Designing a minibinder against an archaeal halocyanin domain protein

Target sequence: MDTATRRQLLSGIGATAVVGVAGCTSQGAETAESGPYDGVLGRANNVDAESVTDRTDAESVTVSVGVGQQGFAFGPAAVQVSPGTTVTWEWTGEGGGHNIVEDAENPAFTSKLRAEAGHTFEHTFSDPGVYTYYCSPHRGYGMIGVVEVIAE

Starting binder sequence: QSEYLKLFKQMAEKDNNENAFYQYEALKDLPDDEESEEIQKDEMKIFIRYEGIDEEEFLKKFKELEQ

A model of the two together, with the target as the first chain:
């Protein structure tokens, strides 16, 4: 199963389909990693980190870079969009240097490391799937996010 | 390589500090200029605060790199 198929499969069973799943789908994800997106949100910092924000009605969405107590979070941490939506990450100036890197073997998006408030990075999502990403220097602090592109 | 990068690398390798490893990997490819060094300096301050490292302990480790 290639990367595109895995992204689409996760999108189709998003936050709601994983709840109460028997045996096979819970293997290797029973502990701190149980929950939506193979437990990714359980590893994210706690500013709205465990809620999924539905923006499938929007043509564009803004995600703040550098929120939470120490600035090591994305706000929202998880967002659902439709194919063709542009996501704009906007730096708050909090938490030091941040970048946006898709957590994939061949990342579809990668930003430069920046710290200044008002800096932006954009990506337009065309294909359905689950796109997990992180901030490189703060990955170990839980600076992780998700964009889920919902198939129409 | 800046002294901040050297210290991150040392803590990653010698102390097996995973967060120092992530810091080093993220910062090592920045250009060798004043803007990049200022980012590295700020990341060290953030790291020290997050790890709970005492300021005197930090200065001792930093001076060891200069030796």
């Amino acid at each position: 199963m290639d990367t595109a198929t895995r992204r689409q499969l996760l999108s189709g069973i998003g936050a709601t389909a994983v709840v109460g799943v028997a045996g096979c789908t819970s293997q290797g994800a029973e502990t701190a990693e149980s929950g939506p997106y193979d437990g990714v949100l359980g590893r994210a910092n706690n500013v709205d980190a465990e809620s999924v924000t539905d923006r499938t009605d929007a043509e564009s969405v803004t995600v703040s870079v550098g929120v939470g107590q120490q600035g090591f979070a994305f706000g929202p941490a998880a967002v659902q969009v439709s194919p063709g939506t542009t996501v704009t990450w906007e730096w708050t100036g909090e938490g030091g240097g941040h970048n946006i890197v898709e957590d994939a073997e061949n990342p579809a998006f990668t930003s430069k490391l920046r710290a200044e408030a008002g800096h932006t990075f954009e990506h337009t999502f065309s294909d359905p799937g689950v796109y997990t990403y992180y901030c490189s220097p703060h990955r170990g602090y839980g600076m992780i996010g998700v964009v889920e592109v919902i198939a129409e | 390589q800046s002294e901040y990068l050297k210290l991150f690398k040392q803590m990653a390798e010698k102390d097996n500090n995973e967060n120092a490893f992530y810091q080093y990997e993220a910062l090592k490819d920045l250009p060798d200029d004043e803007e990049s060094e200022e980012i590295q300096k700020d990341e060290m301050k953030i790291f020290i605060r997050y790890e709970g490292i005492d300021e005197e302990e930090f200065l001792k480790k930093f001076k060891e790199l200069e030796q």

All structures and binding effects described here are computed predictions that experiments would still need to confirm.

1. The parent, meaning the best design so far, is at first the starting binder. Its Q23, in helix 2, rests against the target's P137. Imagine a version that differs only by Q23H: how would its affinity compare? Result: predicted affinity is comparable, and the parent stays. H23 keeps the P137 contact, hydrogen-bonds to that residue's backbone and reaches the target's Y141, while the binder's Y50 loses the target's Q70. The gains and the loss may cancel.

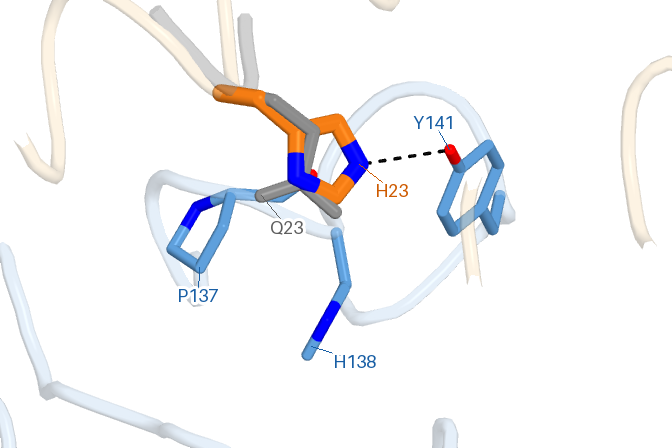
Q23H beside the target's P137, H138 and Y141, with the old side chain in gray, the new one in orange and target residues in blue. Here and below, any dashes link polar atoms that lie close in one sampled model; the text follows the consensus of the predictions, so the two can differ.

2. The binder's I46, in helix 3, lies against the target's F72. Does I46K weaken the interaction? Result: yes, the predicted interaction weakens, and the change is dropped. K46 touches F72 and the target's G95, but the binder's Y50 loses F72. A flexible, charged lysine probably suits this aromatic surface less well than a hydrophobic side chain.

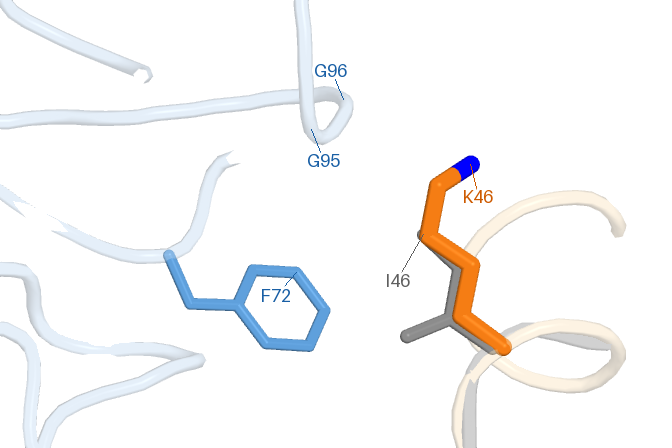
I46K near the target's F72, G95 and G96, with the old binder laid onto the new pose.

3. The binder's Q23 touches the target's P137, and its E51, in helix 3, just grazes the target's Y141. Do Q23S and E51P together disrupt association? Result: yes, predicted association is severely disrupted, and the parent stays. The variant cannot be placed reliably on the target. Proline may distort helix 3 and serine may be too short to cover P137, but their effects cannot be separated.

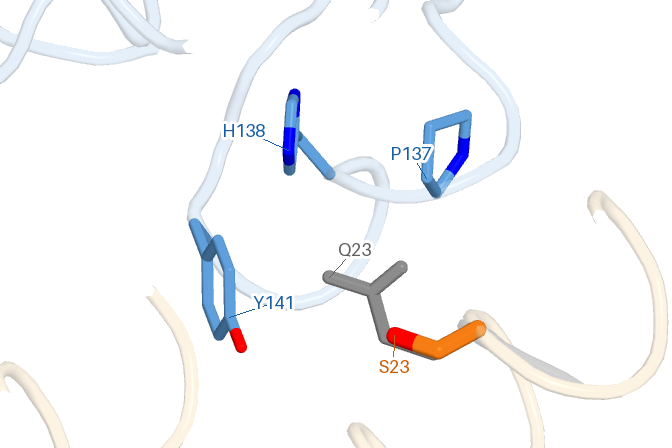
Q23S near the target's P137, H138 and Y141, with the variant laid onto the parent's pose.

4. The binder's Y50, in helix 3, contacts the target's Q70, F72 and Y141, while its L59, in helix 4, has no lasting target contact. Y50R with L59I: keep or toss? Result: either, since predicted binding is about the same, so the parent stays. R50 touches only Y141, I59 remains out of contact, and the binder's E51 gains a hydrogen bond to Y141. The tyrosine seems less important than its contacts suggest.

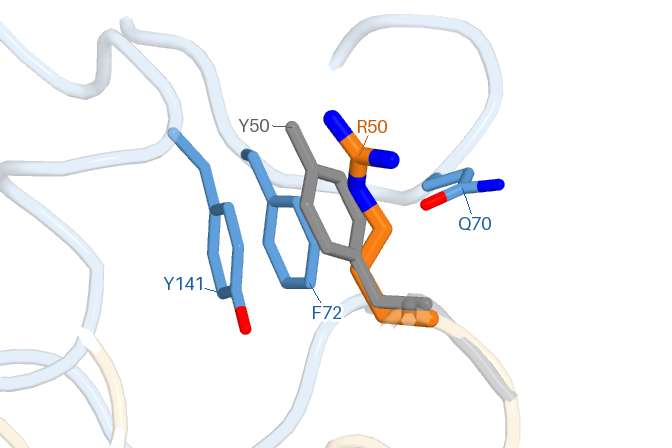
Y50R with the target's Q70, F72 and Y141.

5. The parent still has Y50 against the target's Q70, F72 and Y141. Should we expect Y50A to leave binding intact, or change it? Result: predicted binding changes for the better, and this design becomes the parent. A50 still touches F72 and Y141. The binder's Y22 now reaches the target's P137, and its E51 hydrogen-bonds to Y141. A small side chain probably lets the helices settle more snugly against the target.

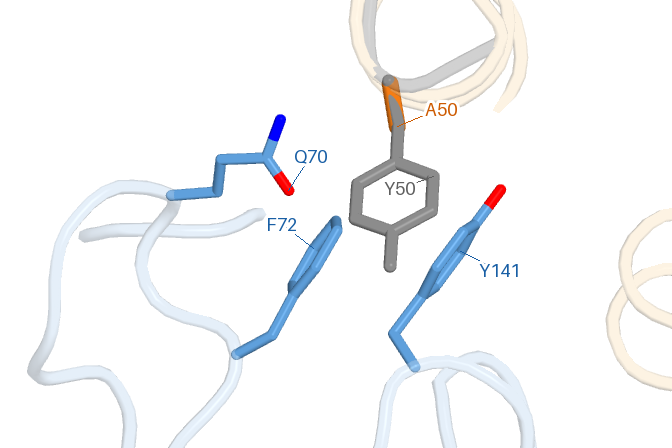
Y50A near the target's Q70, F72 and Y141, with the old binder laid onto the new pose.

6. In the binder's helix 2, E18 brushes the target's I13, and A26 sits against the target's S136 and P137. True or false: a variant with E18T and A26L would outperform the parent? Result: false, it is predicted to bind far worse and is discarded. No dependable arrangement of the complex emerges. Leucine may be too large for the space beside P137, though E18T could also contribute.

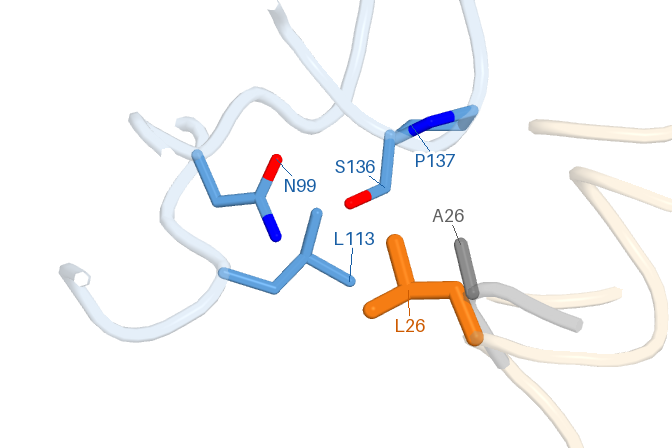
A26L among the target's N99, L113, S136 and P137.

7. The binder's N16, in a loop, makes no consistent target contact, and its F47, in helix 3, only skims the target's Y141. Imagine a version with N16A and F47Y: how would its affinity compare? Result: predicted affinity is much lower, and the parent stays. A16 is still out of contact and Y47 still skims Y141, so the contacts do not explain the drop. An effect on the binder's own fold is possible.

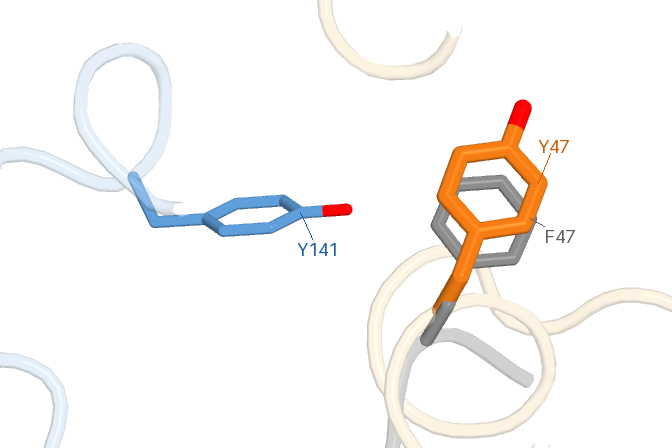
F47Y beside the target's Y141.

8. The binder's A50 nestles against the target's F72 and Y141. Does A50L weaken the interaction? Result: yes, the predicted interaction is much weaker, and alanine stays. L50 touches the same residues, so contacts alone give no explanation. Taken with the gain from Y50A, the loss suggests that this spot favors a small side chain over extra hydrophobic bulk.

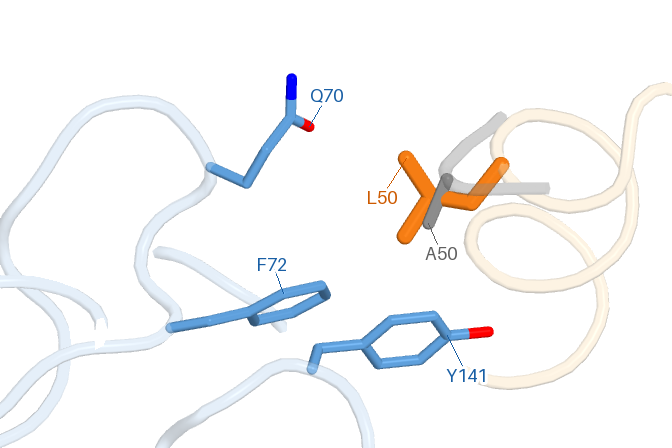
A50L with the target's Q70, F72 and Y141.

9. The binder's N19, in helix 2, lies against the target's G140 and Y141, and its E51 hydrogen-bonds to Y141. Do N19R and E51I disrupt association? Result: yes, predicted association suffers greatly, and both are dropped. R19 keeps the old contacts and adds a hydrogen bond to the G140 backbone. However, I51 loses touch with the target, and the binder's Y22 leaves the target's P137. Isoleucine cannot replace glutamate's hydrogen bond, which may matter, although either change could be responsible.

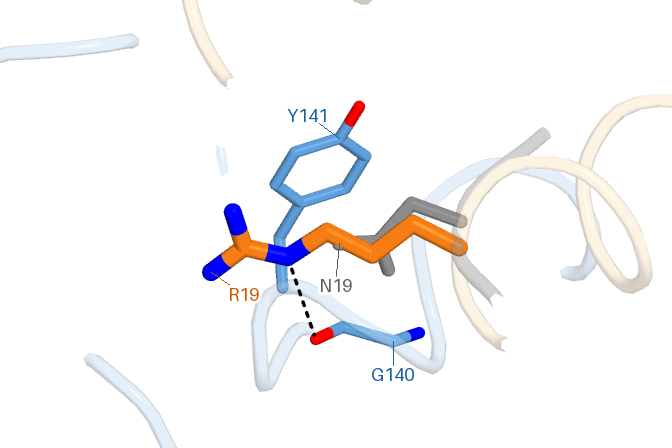
N19R beside the target's G140 and Y141.

10. The binder's L30, in the loop after helix 2, now makes only glancing contact with the target's L113. L30I: keep or toss? Result: toss, as predicted binding worsens. I30 meets L113 just as lightly, leaving the loss unexplained by contacts. Isoleucine branches closer to the backbone, which might suit this loop less well.

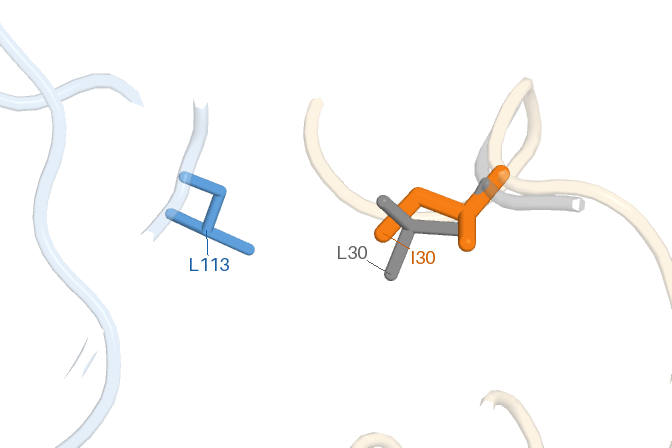
L30I next to the target's L113.

11. The binder's E43, in helix 3, hydrogen-bonds to the target's H138 and to the backbone of its G97. Should we expect E43K to leave binding intact, or change it? Result: predicted binding changes greatly for the worse, and glutamate stays. The modelled complex has no trustworthy pose. Glutamate accepts hydrogen bonds, whereas lysine donates them and carries the opposite charge, so the change probably removes a polar anchor.

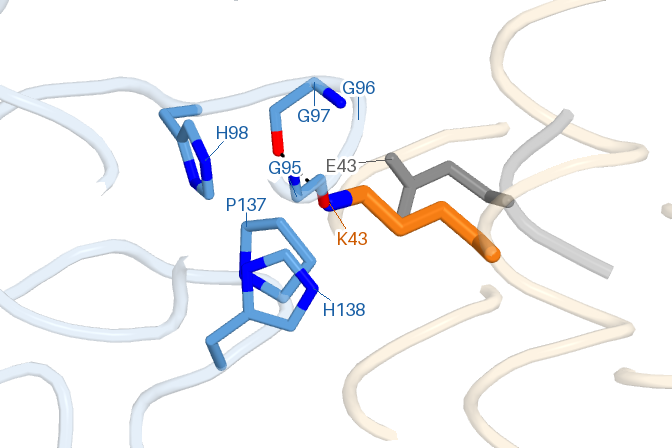
E43K near the target's G95, G96, G97, H98, P137 and H138.

12. In the binder's helix 3, Q40 has no regular target contact, and I46 touches the target's F72. True or false: a variant with Q40M and I46Y would outperform the parent? Result: true, it is predicted to bind better and becomes the parent, carrying both changes forward. M40 stays out of contact, while Y46 covers F72 and the target's G95 and G96. Glycines leave the backbone exposed for a flat ring to lie on, making Y46 the likelier contributor, though it is not tested alone.

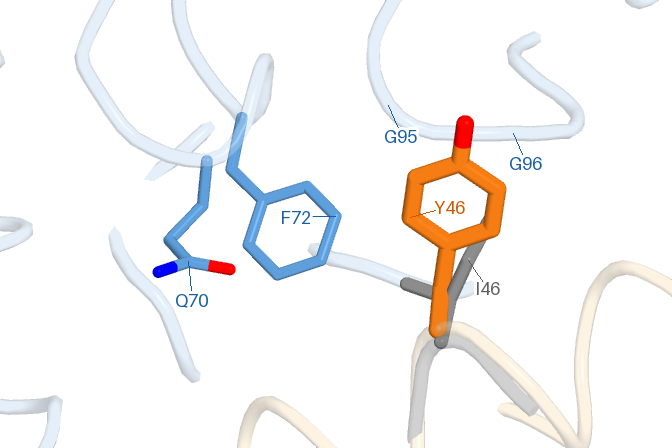
I46Y near the target's Q70, F72, G95 and G96, with the old binder laid onto the new pose.

13. The binder's N19 touches the target's G140 and Y141, and its A50 touches the target's F72 and Y141. Imagine a version with N19V and A50H: how would its affinity compare? Result: predicted affinity is far lower, and the parent stays. V19 keeps its contacts, but H50 loses F72 and the binder shifts. Its Q23 gains a hydrogen bond to the target's P137 backbone, while E43 loses its bond to the target's G97 and E51 its bond to Y141. Crowding at position 50 is plausible, but N19V may share the blame.

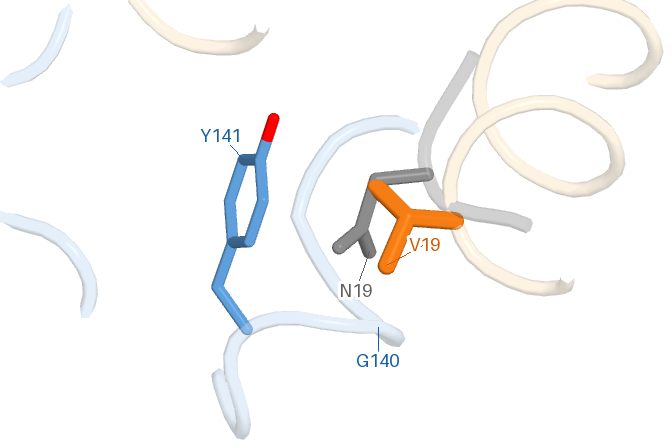
N19V beside the target's G140 and Y141.

14. The binder's Y46 covers the target's F72, G95 and G96, and its A50 meets the target's F72 and Y141. Do Y46K and A50R weaken the interaction? Result: yes, the predicted interaction weakens sharply, and neither is kept. No convincing bound position is found. Long, positively charged side chains probably fit poorly around F72. Arginine was tolerated earlier at position 50, but then it replaced tyrosine, with isoleucine at 46.

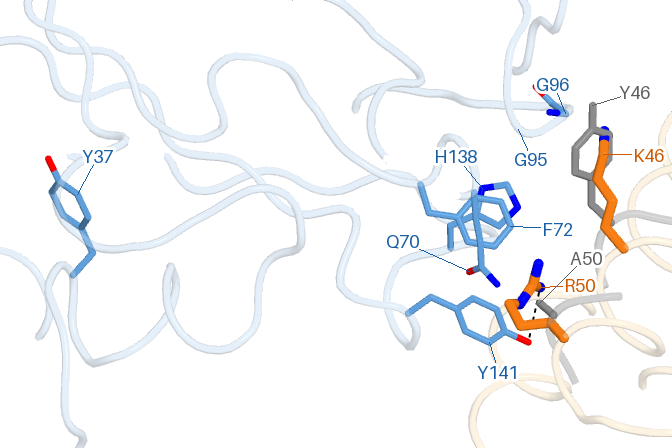
Y46K and A50R near the target's Q70, F72, G95, G96, H138 and Y141.

15. The binder's Q23 still rests on the target's P137. Does Q23K disrupt association? Result: yes, predicted association is strongly disrupted, and glutamine stays. K23 keeps P137 and even adds a hydrogen bond to the target's H138, so the contacts do not account for the loss. Since the mostly neutral histidine was tolerated earlier, partly burying a positive charge may be the cost.

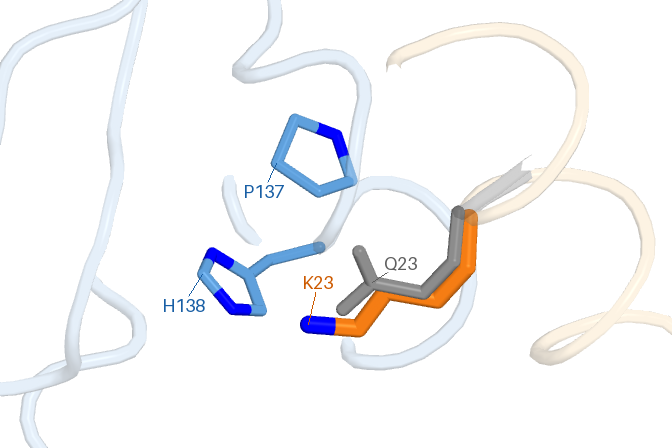
Q23K with the target's P137 and H138.

16. The binder's L27, in helix 2, and I39, in helix 3, each only brush the target's L113. L27Y with I39M: keep or toss? Result: keep, as predicted binding improves, and this design becomes the parent. Y27 presses against L113 and hydrogen-bonds to the target's G97 backbone, while M39 reaches L113 and the target's R114. The pose shifts, and the binder's Y46 gains a hydrogen bond to the target's G95 backbone. The longer side chains probably bridge a gap, but the credit belongs to the pair.

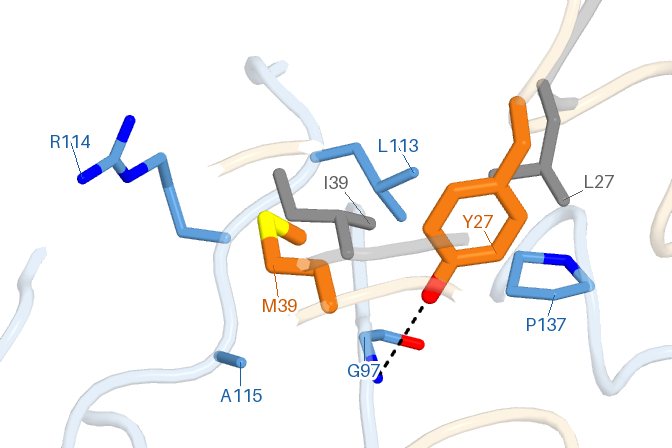
L27Y and I39M with the target's G97, L113, R114, A115 and P137.

17. The binder's Y46 covers the target's F72, G95 and G96 and hydrogen-bonds to the G95 backbone, while its F47 grazes the target's Y141. Should we expect Y46I with F47M to leave binding intact, or change it? Result: predicted binding becomes much worse, and the parent stays. I46 loses G96 and the hydrogen bond, and M47 still only grazes Y141. As the binder moves, its Q23 bonds to the target's P137 backbone, but its Y27 loses the bond to the target's G97. Losing tyrosine's ring and hydroxyl probably hurts, and F47M may too.

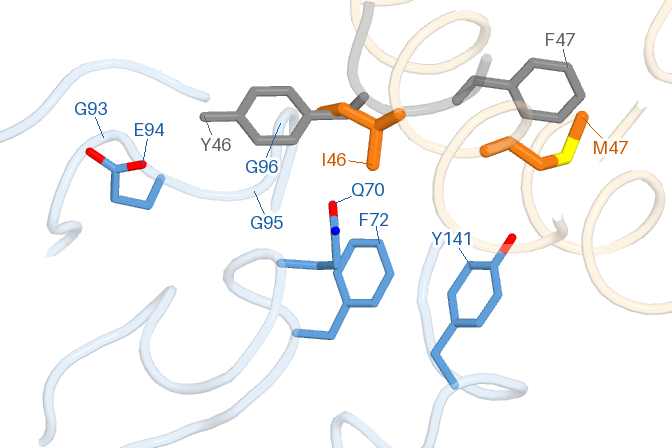
Y46I and F47M near the target's Q70, F72, G95, G96 and Y141.

18. In the binder's helix 3, E35 forms a salt bridge with the target's R114, and E51 both touches and hydrogen-bonds to the target's Y141. True or false: a variant with E35R and E51D would outperform the parent? Result: false, it is predicted to underperform and is dropped. R35 loses the bridge, and the shorter D51 keeps only the hydrogen bond. The pose shifts, pulling the binder's M39 off the target's L113 and R114. New contacts, including a salt bridge from the binder's E34 to the target's K112, apparently fail to compensate. Repulsion between R35 and R114 may contribute.

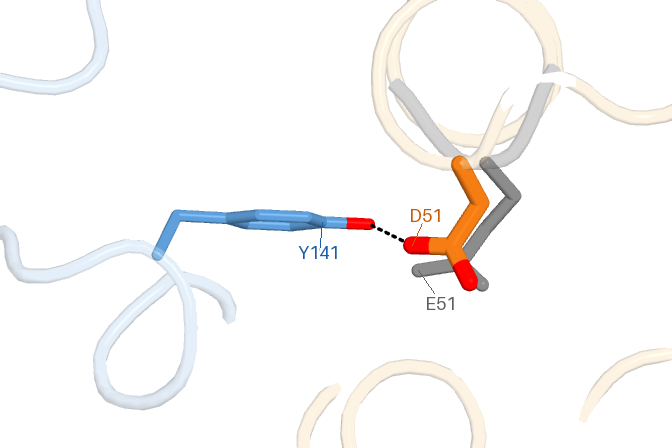
E51D beside the target's Y141.

19. The binder's E43 hydrogen-bonds to the target's G97 backbone and H138, while its Y46 covers the target's F72, G95 and G96 and bonds to G95. Imagine a version with E43Y and Y46L: how would its affinity compare? Result: predicted affinity is lower, and the parent stays. Y43 lies against G96 and G97, L46 touches only G95, and the hydrogen bonds at both positions vanish. The binder shifts, gaining contacts with the target's P137 but losing the Y27 bond to G97, the E35 salt bridge and the M39 contact with the target's L113. Surface contact seems a poor substitute for those polar links.

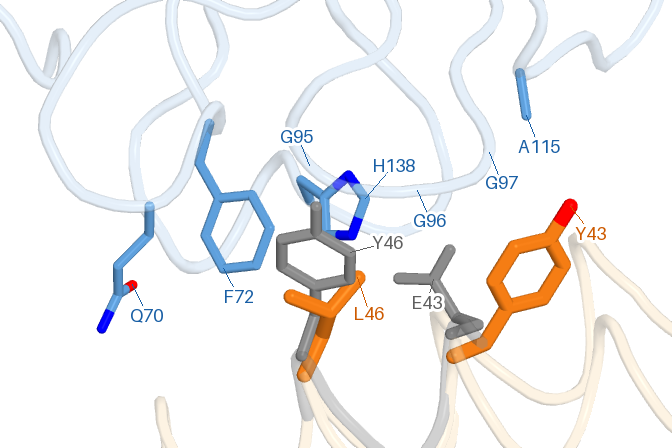
E43Y and Y46L near the target's F72, G95, G96, G97 and H138.

The best design overall comes from design 16 and carries L27Y, I39M, Q40M, I46Y and Y50A. It is predicted to bind far better than the starting binder, with a confidently modelled interface.

Final binder sequence: QSEYLKLFKQMAEKDNNENAFYQYEAYKDLPDDEESEEMMKDEMKYFIRAEGIDEEEFLKKFKELEQ

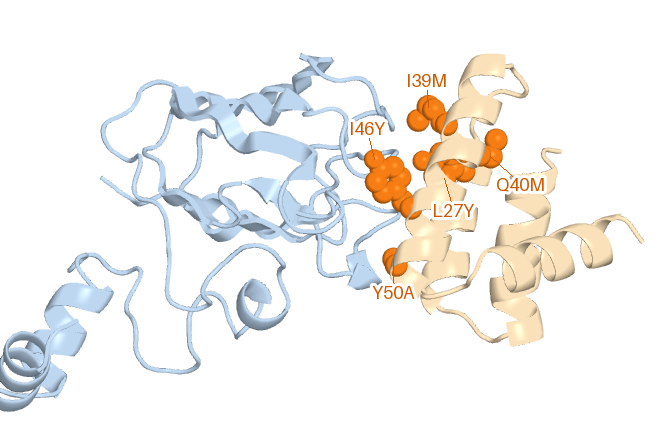
The whole final complex, with the target in pale blue, the binder in pale orange and the side chains that differ from the start as orange spheres.

On the binder's helix 3, the predictions favor a glutamate at 43 to hydrogen-bond with the target's G97 backbone and H138, a tyrosine at 46 to cover F72 and the glycine loop, and a small alanine at 50 against F72 and Y141. Glutamates at 35 and 51 suit the target's R114 and Y141, respectively. Around the target's L113, they favor the pairing of tyrosine at 27 with methionine at 39. On helix 2, the binder's N19, Y22, Q23 and A26 cover the target's stretch from P137 to Y141, with glutamine or histidine acceptable at 23.

The predictions argue against lysine at 23, 43 or 46, bulk at 50 and isoleucine at 30. Less certainly, because these changes come in pairs, they disfavor enlarging A26, replacing F47, reversing the charge at 35 and putting proline in helix 3. Throughout, they favor side chains whose size and charge match the site, and an added hydrogen bond is no guarantee of better predicted binding.